The target is a bacterial GIY-YIG domain-containing protein.

Target sequence: MYYVYILKSKKDNKLYTGSTNDLRRRFKEHNTGKVTSTKYRVPFELIYYEAYKAEKDARDREHNLKLRANALSQLKRRIKISLNN

Starting minibinder sequence: HVTFEIDGEEYTMEEAFEIADENGTEFTVRSPYDEIIVGFLPAELLSPEVLEELREALAEIAEELENQ

In silico complex, binder last:
Amino acid sequence: MYYVYILKSKKDNKLYTGSTNDLRRRFKEHNTGKVTSTKYRVPFELIYYEAYKAEKDARDREHNLKLRANALSQLKRRIKISLNN
Amino acid sequence: HVTFEIDGEEYTMEEAFEIADENGTEFTVRSPYDEIIVGFLPAELLSPEVLEELREALAEIAEELENQ
């Protein structure tokens, strides 16, 4: 099984999306500071996952979820001045 | 036709999401052709925006399976 997962950082309250073939191991790696991209954002909470039989399906899903997250973030940045004023 | 199953019982997408959000659960989104296991674990402080993103993610899975 191949997993696509979403973590929430308790430090910054922002999300992280990834994929793995071993969800328990990967989650532990994130929370023990072994993952370079997330080591300064520990601790993490696992809030969502999807399990796929094919690795390609999980990778495609991860990509699509990351694209959605980026689109929302860019929208928030563009309207930030209006909301704060 | 797509179904949402928790412990072998069928629920609507809304019911499955509410059960998962409240208690944390794993459910199966199933079509005649495929199945996807989805897990929600309870989170202490999910904003309405995060919850809506997760609901949309689930709806996309259901739509993808429906269009097979």

All structures and outcomes described here were computed with a structural model, so they are plausible predictions that no measurement has confirmed.

## Design 1: Leu58Tyr

Leu58Tyr, in the binder's second helix, scored below the starting design, which remained the baseline. Leu58 had only grazed the target's Tyr48, yet with tyrosine there the binder could not be placed reliably. So slight a contact does not explain the loss, though the larger ring may have been hard to accommodate.

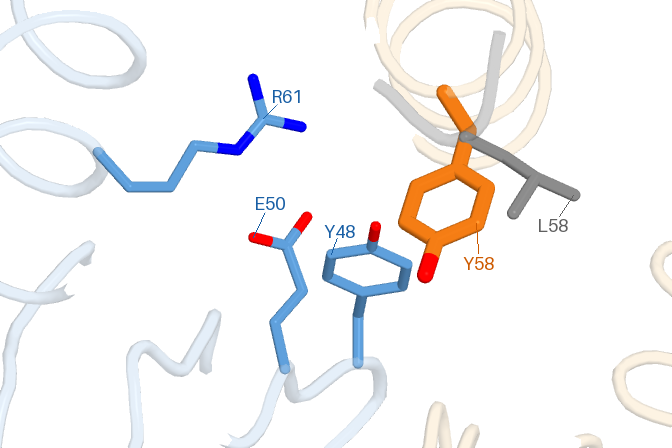
Leu58Tyr laid onto the baseline pose, with the old side chain in gray, the new one in orange and target residues Tyr48, Glu50 and Arg61 in blue. Only one of the repeated predictions is pictured each time, with dashes for its possible hydrogen bonds; the description keeps to bonds found in a majority of the models.

## Design 2: Gly39Ser/Leu46Gln/Ile61Glu

Computed binding went down with Gly39Ser/Leu46Gln/Ile61Glu, and no dependable complex emerged. In the baseline, Gly39 in the binder's third strand paired with the backbone of target Tyr49, while loop residue Leu46 and helix residue Ile61 rested against target Ile47 and Glu50, respectively. A glutamate beside Glu50 could be repelled, but any of the three polar replacements might have contributed.

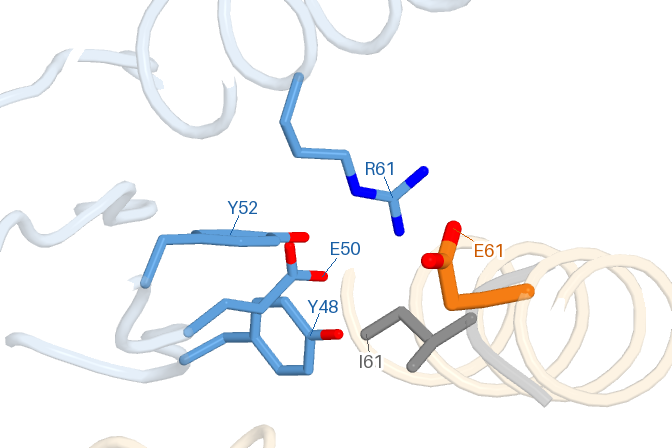
Ile61Glu laid onto the baseline pose, near target Tyr48, Glu50, Tyr52 and Arg61.

## Design 3: Ile36Glu/Leu46Val

Ile36Glu/Leu46Val was expected to reduce affinity, and it left the binder's position uncertain. Ile36, in the third strand, had lain against the target's Tyr52, and Leu46 against its Ile47. Glutamate offers an aromatic ring less nonpolar surface, and valine has a shorter reach than leucine, so both contacts may have suffered.

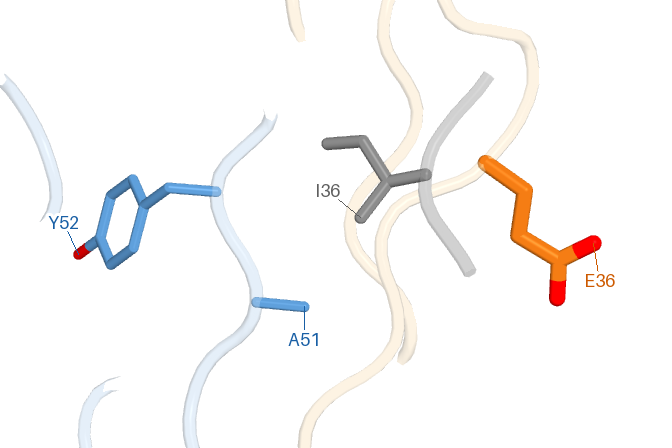
Ile36Glu beside target Ala51 and Tyr52.

## Design 4: Gly39Phe/Glu44Lys

The modelled interface deteriorated with Gly39Phe/Glu44Lys, which gave no trustworthy binding arrangement. Both original residues had made backbone hydrogen bonds to the target, Gly39 with Tyr49 and loop residue Glu44 with Glu45. Lysine might seem a good neighbour for Glu45, but it did not rescue this design. Perhaps phenylalanine lacked room where the strands met.

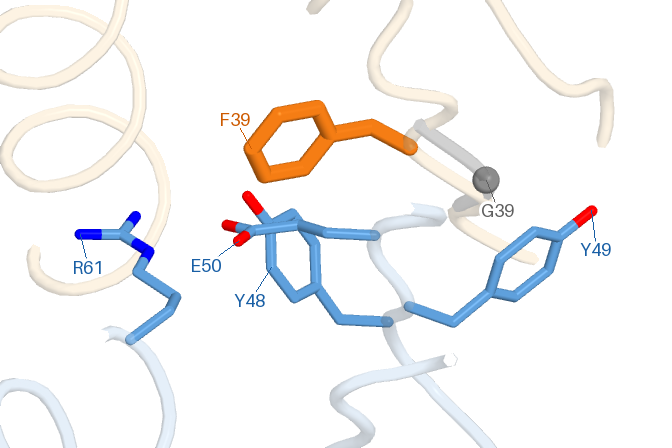
Gly39Phe laid onto the baseline pose, with target Tyr48, Tyr49, Glu50 and Arg61.

## Design 5: Gly39Ile/Glu44Gln/Ala57Glu

Gly39Ile/Glu44Gln/Ala57Glu was expected to be a weaker binder, and its contacts could not be assigned with confidence. Besides altering the same strand and loop positions, it put a charge where Ala57, in the second helix, had touched target Tyr48. Every design replacing Gly39 had fared worse, which hints at a tight space, although that position was never changed alone.

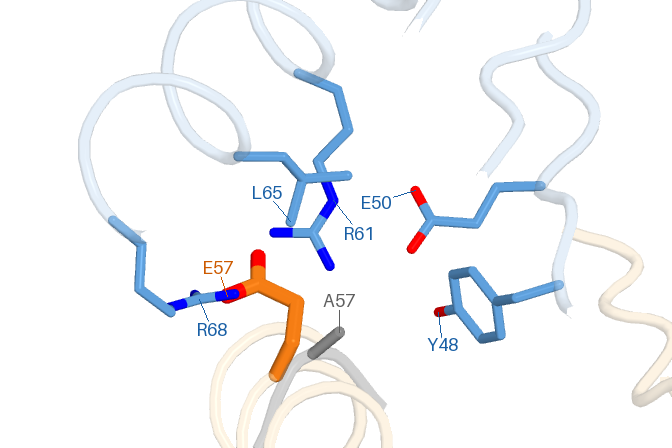
Ala57Glu laid onto the baseline pose, among target Tyr48, Glu50, Arg61, Leu65 and Arg68.

## Design 6: Ile61Leu

Ile61Leu scored above the starting design and became the baseline. Leucine leaned on target Glu50 just as isoleucine had, but contacts shifted elsewhere. The binder's Glu53 and Leu54 picked up target Leu15 and Ile47, respectively, while its Phe40 and Ala57 let go of Tyr48, and its Leu41 left target Leu46. Leucine branches farther from the backbone and generally suits helices better, so it may have helped this helix settle against the target.

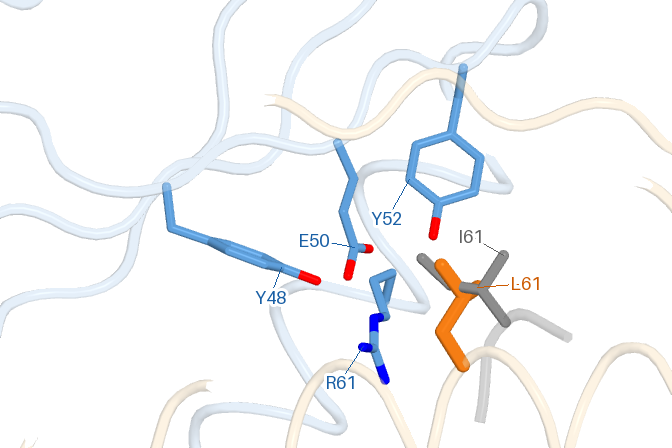
Ile61Leu with target Tyr48, Glu50, Tyr52 and Arg61.

## Design 7: Glu26Gln/Leu41Asp/Leu61Val

With Glu26Gln/Leu41Asp/Leu61Val, computed binding went down sharply and the binder had no clear resting place. Loop residues Glu26 and Leu41 had both touched target Tyr49, with Glu26 also hydrogen bonding to it. Aspartate brought a charge into that packing, and valine returned a side chain branched near the backbone to position 61. Their effects could not be separated from each other or from that of Gln26.

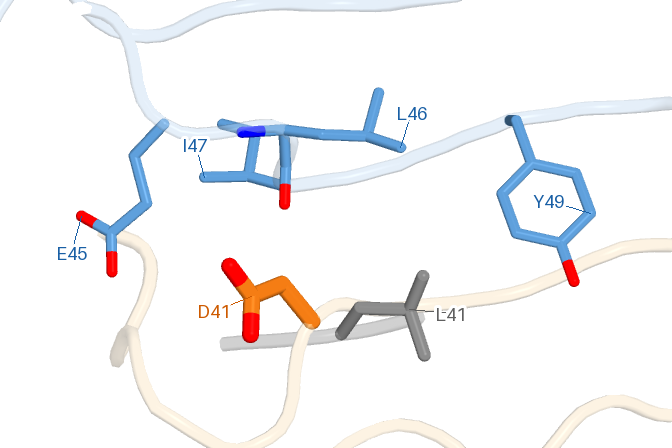
Leu41Asp beside target Glu45, Leu46, Ile47 and Tyr49.

## Design 8: Ala43Ser

Ala43Ser scored about level with the baseline and was not kept. This loop position retained its backbone hydrogen bond to target Glu45 and traded packing against that residue for another hydrogen bond. Meanwhile, binder Leu46 lost touch with target Ile47. The new bond, which would have to compete with water, may simply have balanced the lost packing.

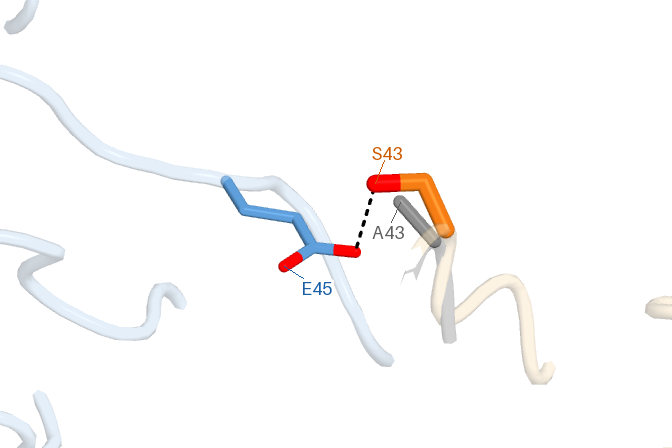
Ala43Ser next to target Glu45.

## Design 9: Ala43Asp/Glu53Asp/Leu61Arg

Ala43Asp/Glu53Asp/Leu61Arg was expected to reduce affinity greatly, and no reliable complex was obtained. The original residues had contacted the target's Glu45, Leu15 and Glu50, in that order. Asp43 could repel Glu45, and Asp53 might fall short of Leu15. Arginine could in principle pair with Glu50, but any such attraction failed to make up for the changes as a whole.

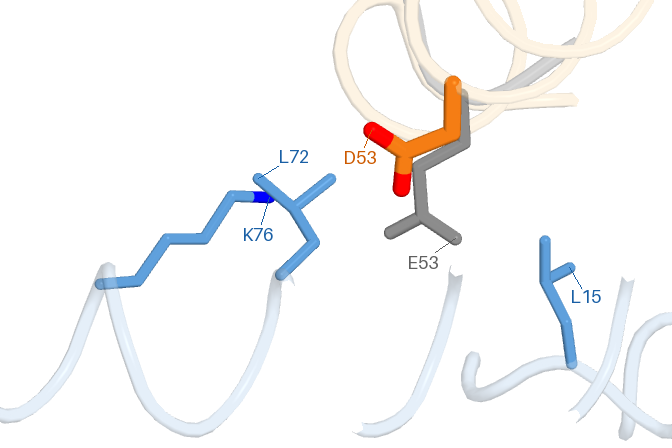
Glu53Asp laid onto the baseline pose, near target Leu15, Leu72 and Lys76.

## Design 10: Leu41Val

Computed binding hardly moved with Leu41Val, so leucine stayed. Valine preserved the contact with target Tyr49 and added one with target Leu46, but lacked the backbone hydrogen bond to Ile47. Elsewhere, binder Phe40 regained target Tyr48, Glu53 and Leu61 lost their packing, and Glu44 approached the target's like-charged Glu45. A smaller nonpolar residue appeared tolerable here, despite the rearrangement.

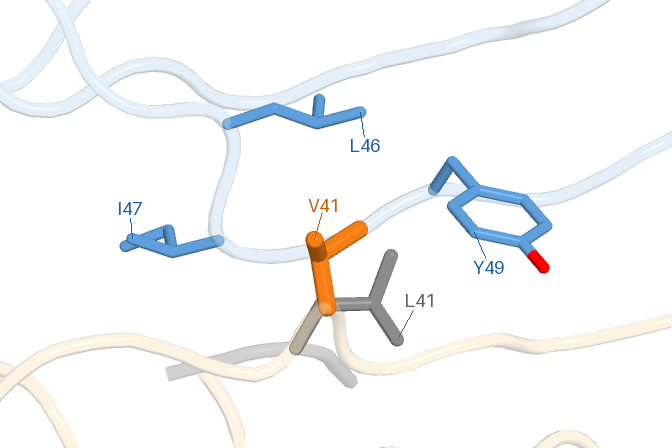
Leu41Val with target Leu46, Ile47 and Tyr49.

## Design 11: Asp34Gln/Val50Thr/Ala57Ile

The modelled interface improved greatly with Asp34Gln/Val50Thr/Ala57Ile, and all three substitutions joined Leu61 in the baseline. Ala57 had offered only a backbone hydrogen bond to target Arg61. Isoleucine kept it and reached the target's Ile6, Tyr48, Leu65 and Arg68, apparently filling a largely nonpolar hollow between strands and helix.

Earlier in the binder's helix, Thr50 exchanged valine's contact with target Leu15 for a hydrogen bond to Lys8. In the third strand, Gln34 brushed target Tyr52 and Asp57, where aspartate had made no lasting contact. Ile57 offers the most obvious structural explanation, but it was not tested alone.

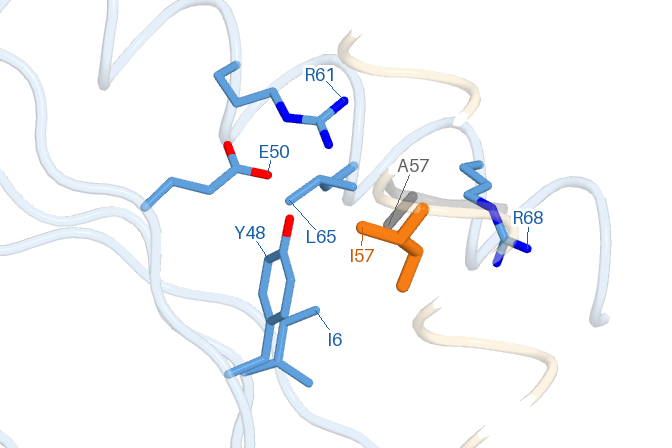
Ala57Ile among target Ile6, Tyr48, Glu50, Arg61, Leu65 and Arg68.

## Design 12: Asp21Ala/Phe40Met

Asp21Ala/Phe40Met was expected to enhance affinity, and both substitutions were carried forward. Position 21, in the first helix, had no persistent contact with the target before or after. Met40, in the third strand, sat against target Tyr48 as phenylalanine had. The contacts therefore do not explain the gain. Flexible methionine might fit the ring more comfortably, or alanine might stabilize the binder's own helix.

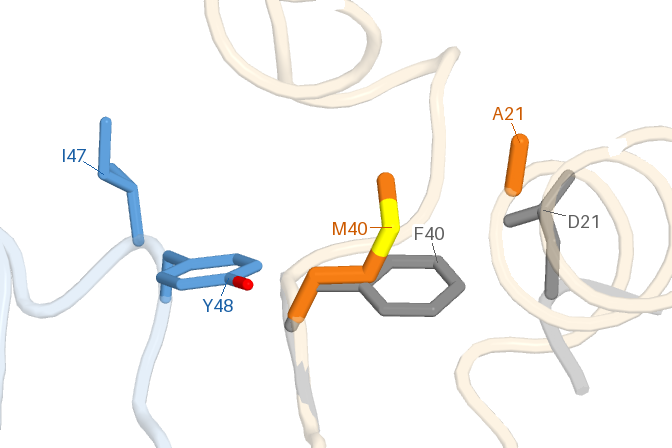
Phe40Met and Asp21Ala, with target Ile47 and Tyr48.

## Design 13: Glu53Asp

On its own, Glu53Asp left predicted affinity essentially unchanged and was not adopted. In this baseline, Glu53 lay against target Leu15 and formed a salt bridge with Arg68, whereas the shorter aspartate scarcely reached either. Those contacts seemed dispensable, perhaps because the binder's Glu56 and Glu60 also paired with Arg68.

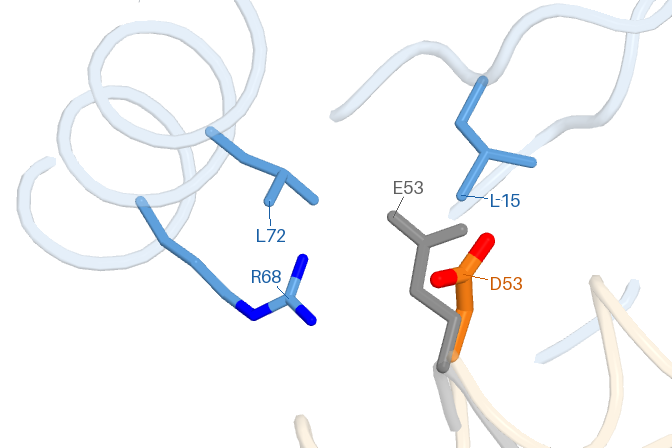
Glu53Asp near target Leu15, Arg68 and Leu72.

## Design 14: Glu53Ile/Leu61Val

Glu53Ile/Leu61Val scored far below the baseline. Ile53 only skimmed target Leu15 and Arg68, and Val61 made glancing contacts where leucine had pressed against Glu50 and Arg61. Binder Ile57 also lost target Ile6, and Glu35 lost its salt bridge to target Lys53, although Glu60 gained one to Arg61. Since weakening the contacts at position 53 had just cost little, valine is the likelier cause, but isoleucine may have carried its own penalty.

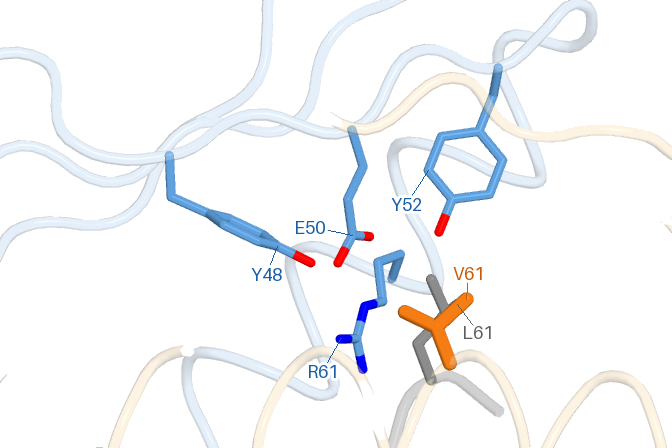
Leu61Val with target Tyr48, Glu50, Tyr52 and Arg61.

## Design 15: Ile57Gln/Leu58His

Ile57Gln/Leu58His was expected to be a much weaker binder. Gln57 kept the backbone hydrogen bond to target Arg61 and still met Leu65 and Arg68, but no longer packed against Ile6 or Tyr48. His58 made no consistent contact, and binder Glu64 parted from target Asn64. A polar amide probably suited the nonpolar part of the hollow poorly, though histidine may also have unsettled the helix.

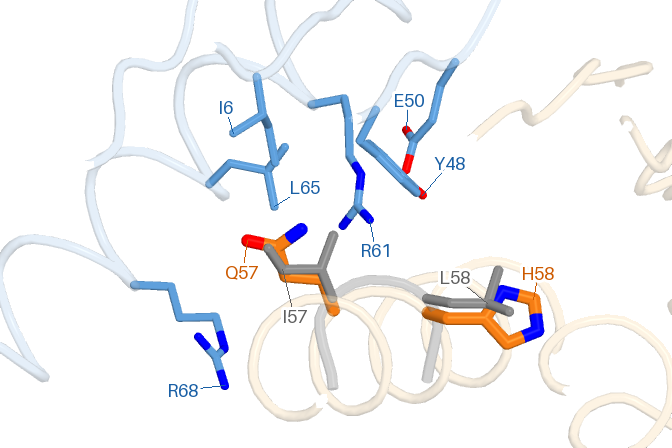
Ile57Gln and Leu58His among target Ile6, Tyr48, Arg61, Leu65 and Arg68.

## Design 16: Ile36Val/Ile37Val/Leu61Pro

Computed binding went down steeply with Ile36Val/Ile37Val/Leu61Pro. The strand valines preserved their target contacts, Val36 with Glu50 and Tyr52 and Val37 with the backbone of Ala51. Pro61, however, lost hold of Glu50 and Arg61. Nearby, binder Ile57 lost its backbone hydrogen bond, and Glu53 and Glu56 their salt bridges to target Arg68. Proline cannot donate a helix's usual backbone hydrogen bond, so these losses suggest a distorted helix.

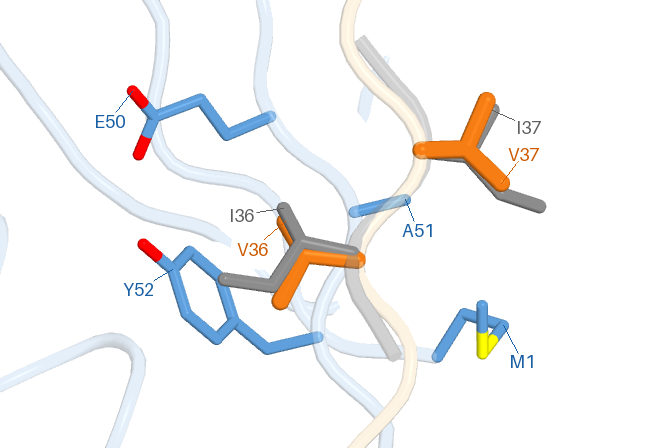
Ile36Val and Ile37Val beside target Met1, Glu50, Ala51 and Tyr52.

## Design 17: Leu54Pro/Leu58Phe/Leu61Ala

The modelled interface deteriorated severely with Leu54Pro/Leu58Phe/Leu61Ala. Pro54 kept target Tyr48 and added Ile47, and Phe58 met Tyr48 more fully, but Ala61 hardly reached Glu50 and Arg61. Beyond the helix, binder Glu35, Ile36 and Leu41 each lost an interaction. A mid-helix proline, a bulkier residue at 58 and a smaller one at 61 may together have shifted how the binder sat.

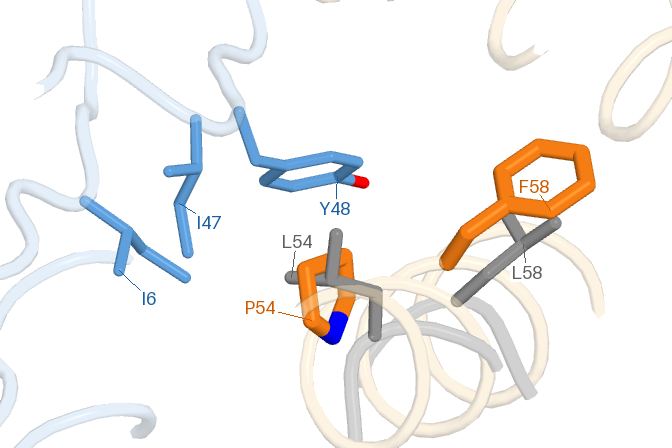
Leu54Pro and Leu58Phe with target Ile6, Ile47 and Tyr48.

## What the predictions favor

The best overall was design 12, which carried Asp21Ala/Asp34Gln/Phe40Met/Val50Thr/Ala57Ile/Ile61Leu and scored far above the starting design.

Final sequence: HVTFEIDGEEYTMEEAFEIAAENGTEFTVRSPYQEIIVGMLPAELLSPETLEELREILAELAEELENQ

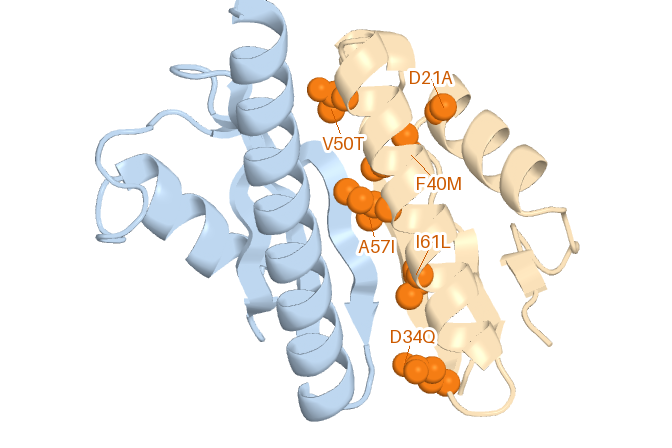
The final complex, with the target in pale blue, the binder in pale orange and side chains that differ from the start as orange spheres.

The predictions favor a binder that pairs a strand with the target's strand and lays a helix alongside. Binder Ile37, Gly39 and Leu41 made backbone hydrogen bonds with target Ala51, Tyr49 and Ile47. Nonpolar side chains covered that same stretch, with Val38, Met40 and Leu54 on target Tyr48, Ile36 on Tyr52 and Leu46 on Ile47.

On the helix, the clearest preference is leucine at 61, against target Glu50 and Arg61. A substantial nonpolar residue at 57, such as isoleucine, also appears favored for reaching Ile6, Tyr48 and Leu65. Around this core, binder glutamates met the target's Lys53, Arg61, Arg68 and Lys76, and Thr50 bonded to Lys8. Conservative substitutions at binder positions 41, 43 and 53 made little difference.

The predictions argue against tyrosine at 58. On the less direct evidence of combined substitutions, they also suggest avoiding anything larger than glycine at 39, acidic residues at 36 or 41, polar residues at 57, short or charged side chains at 61, and proline in the helix that faces the target.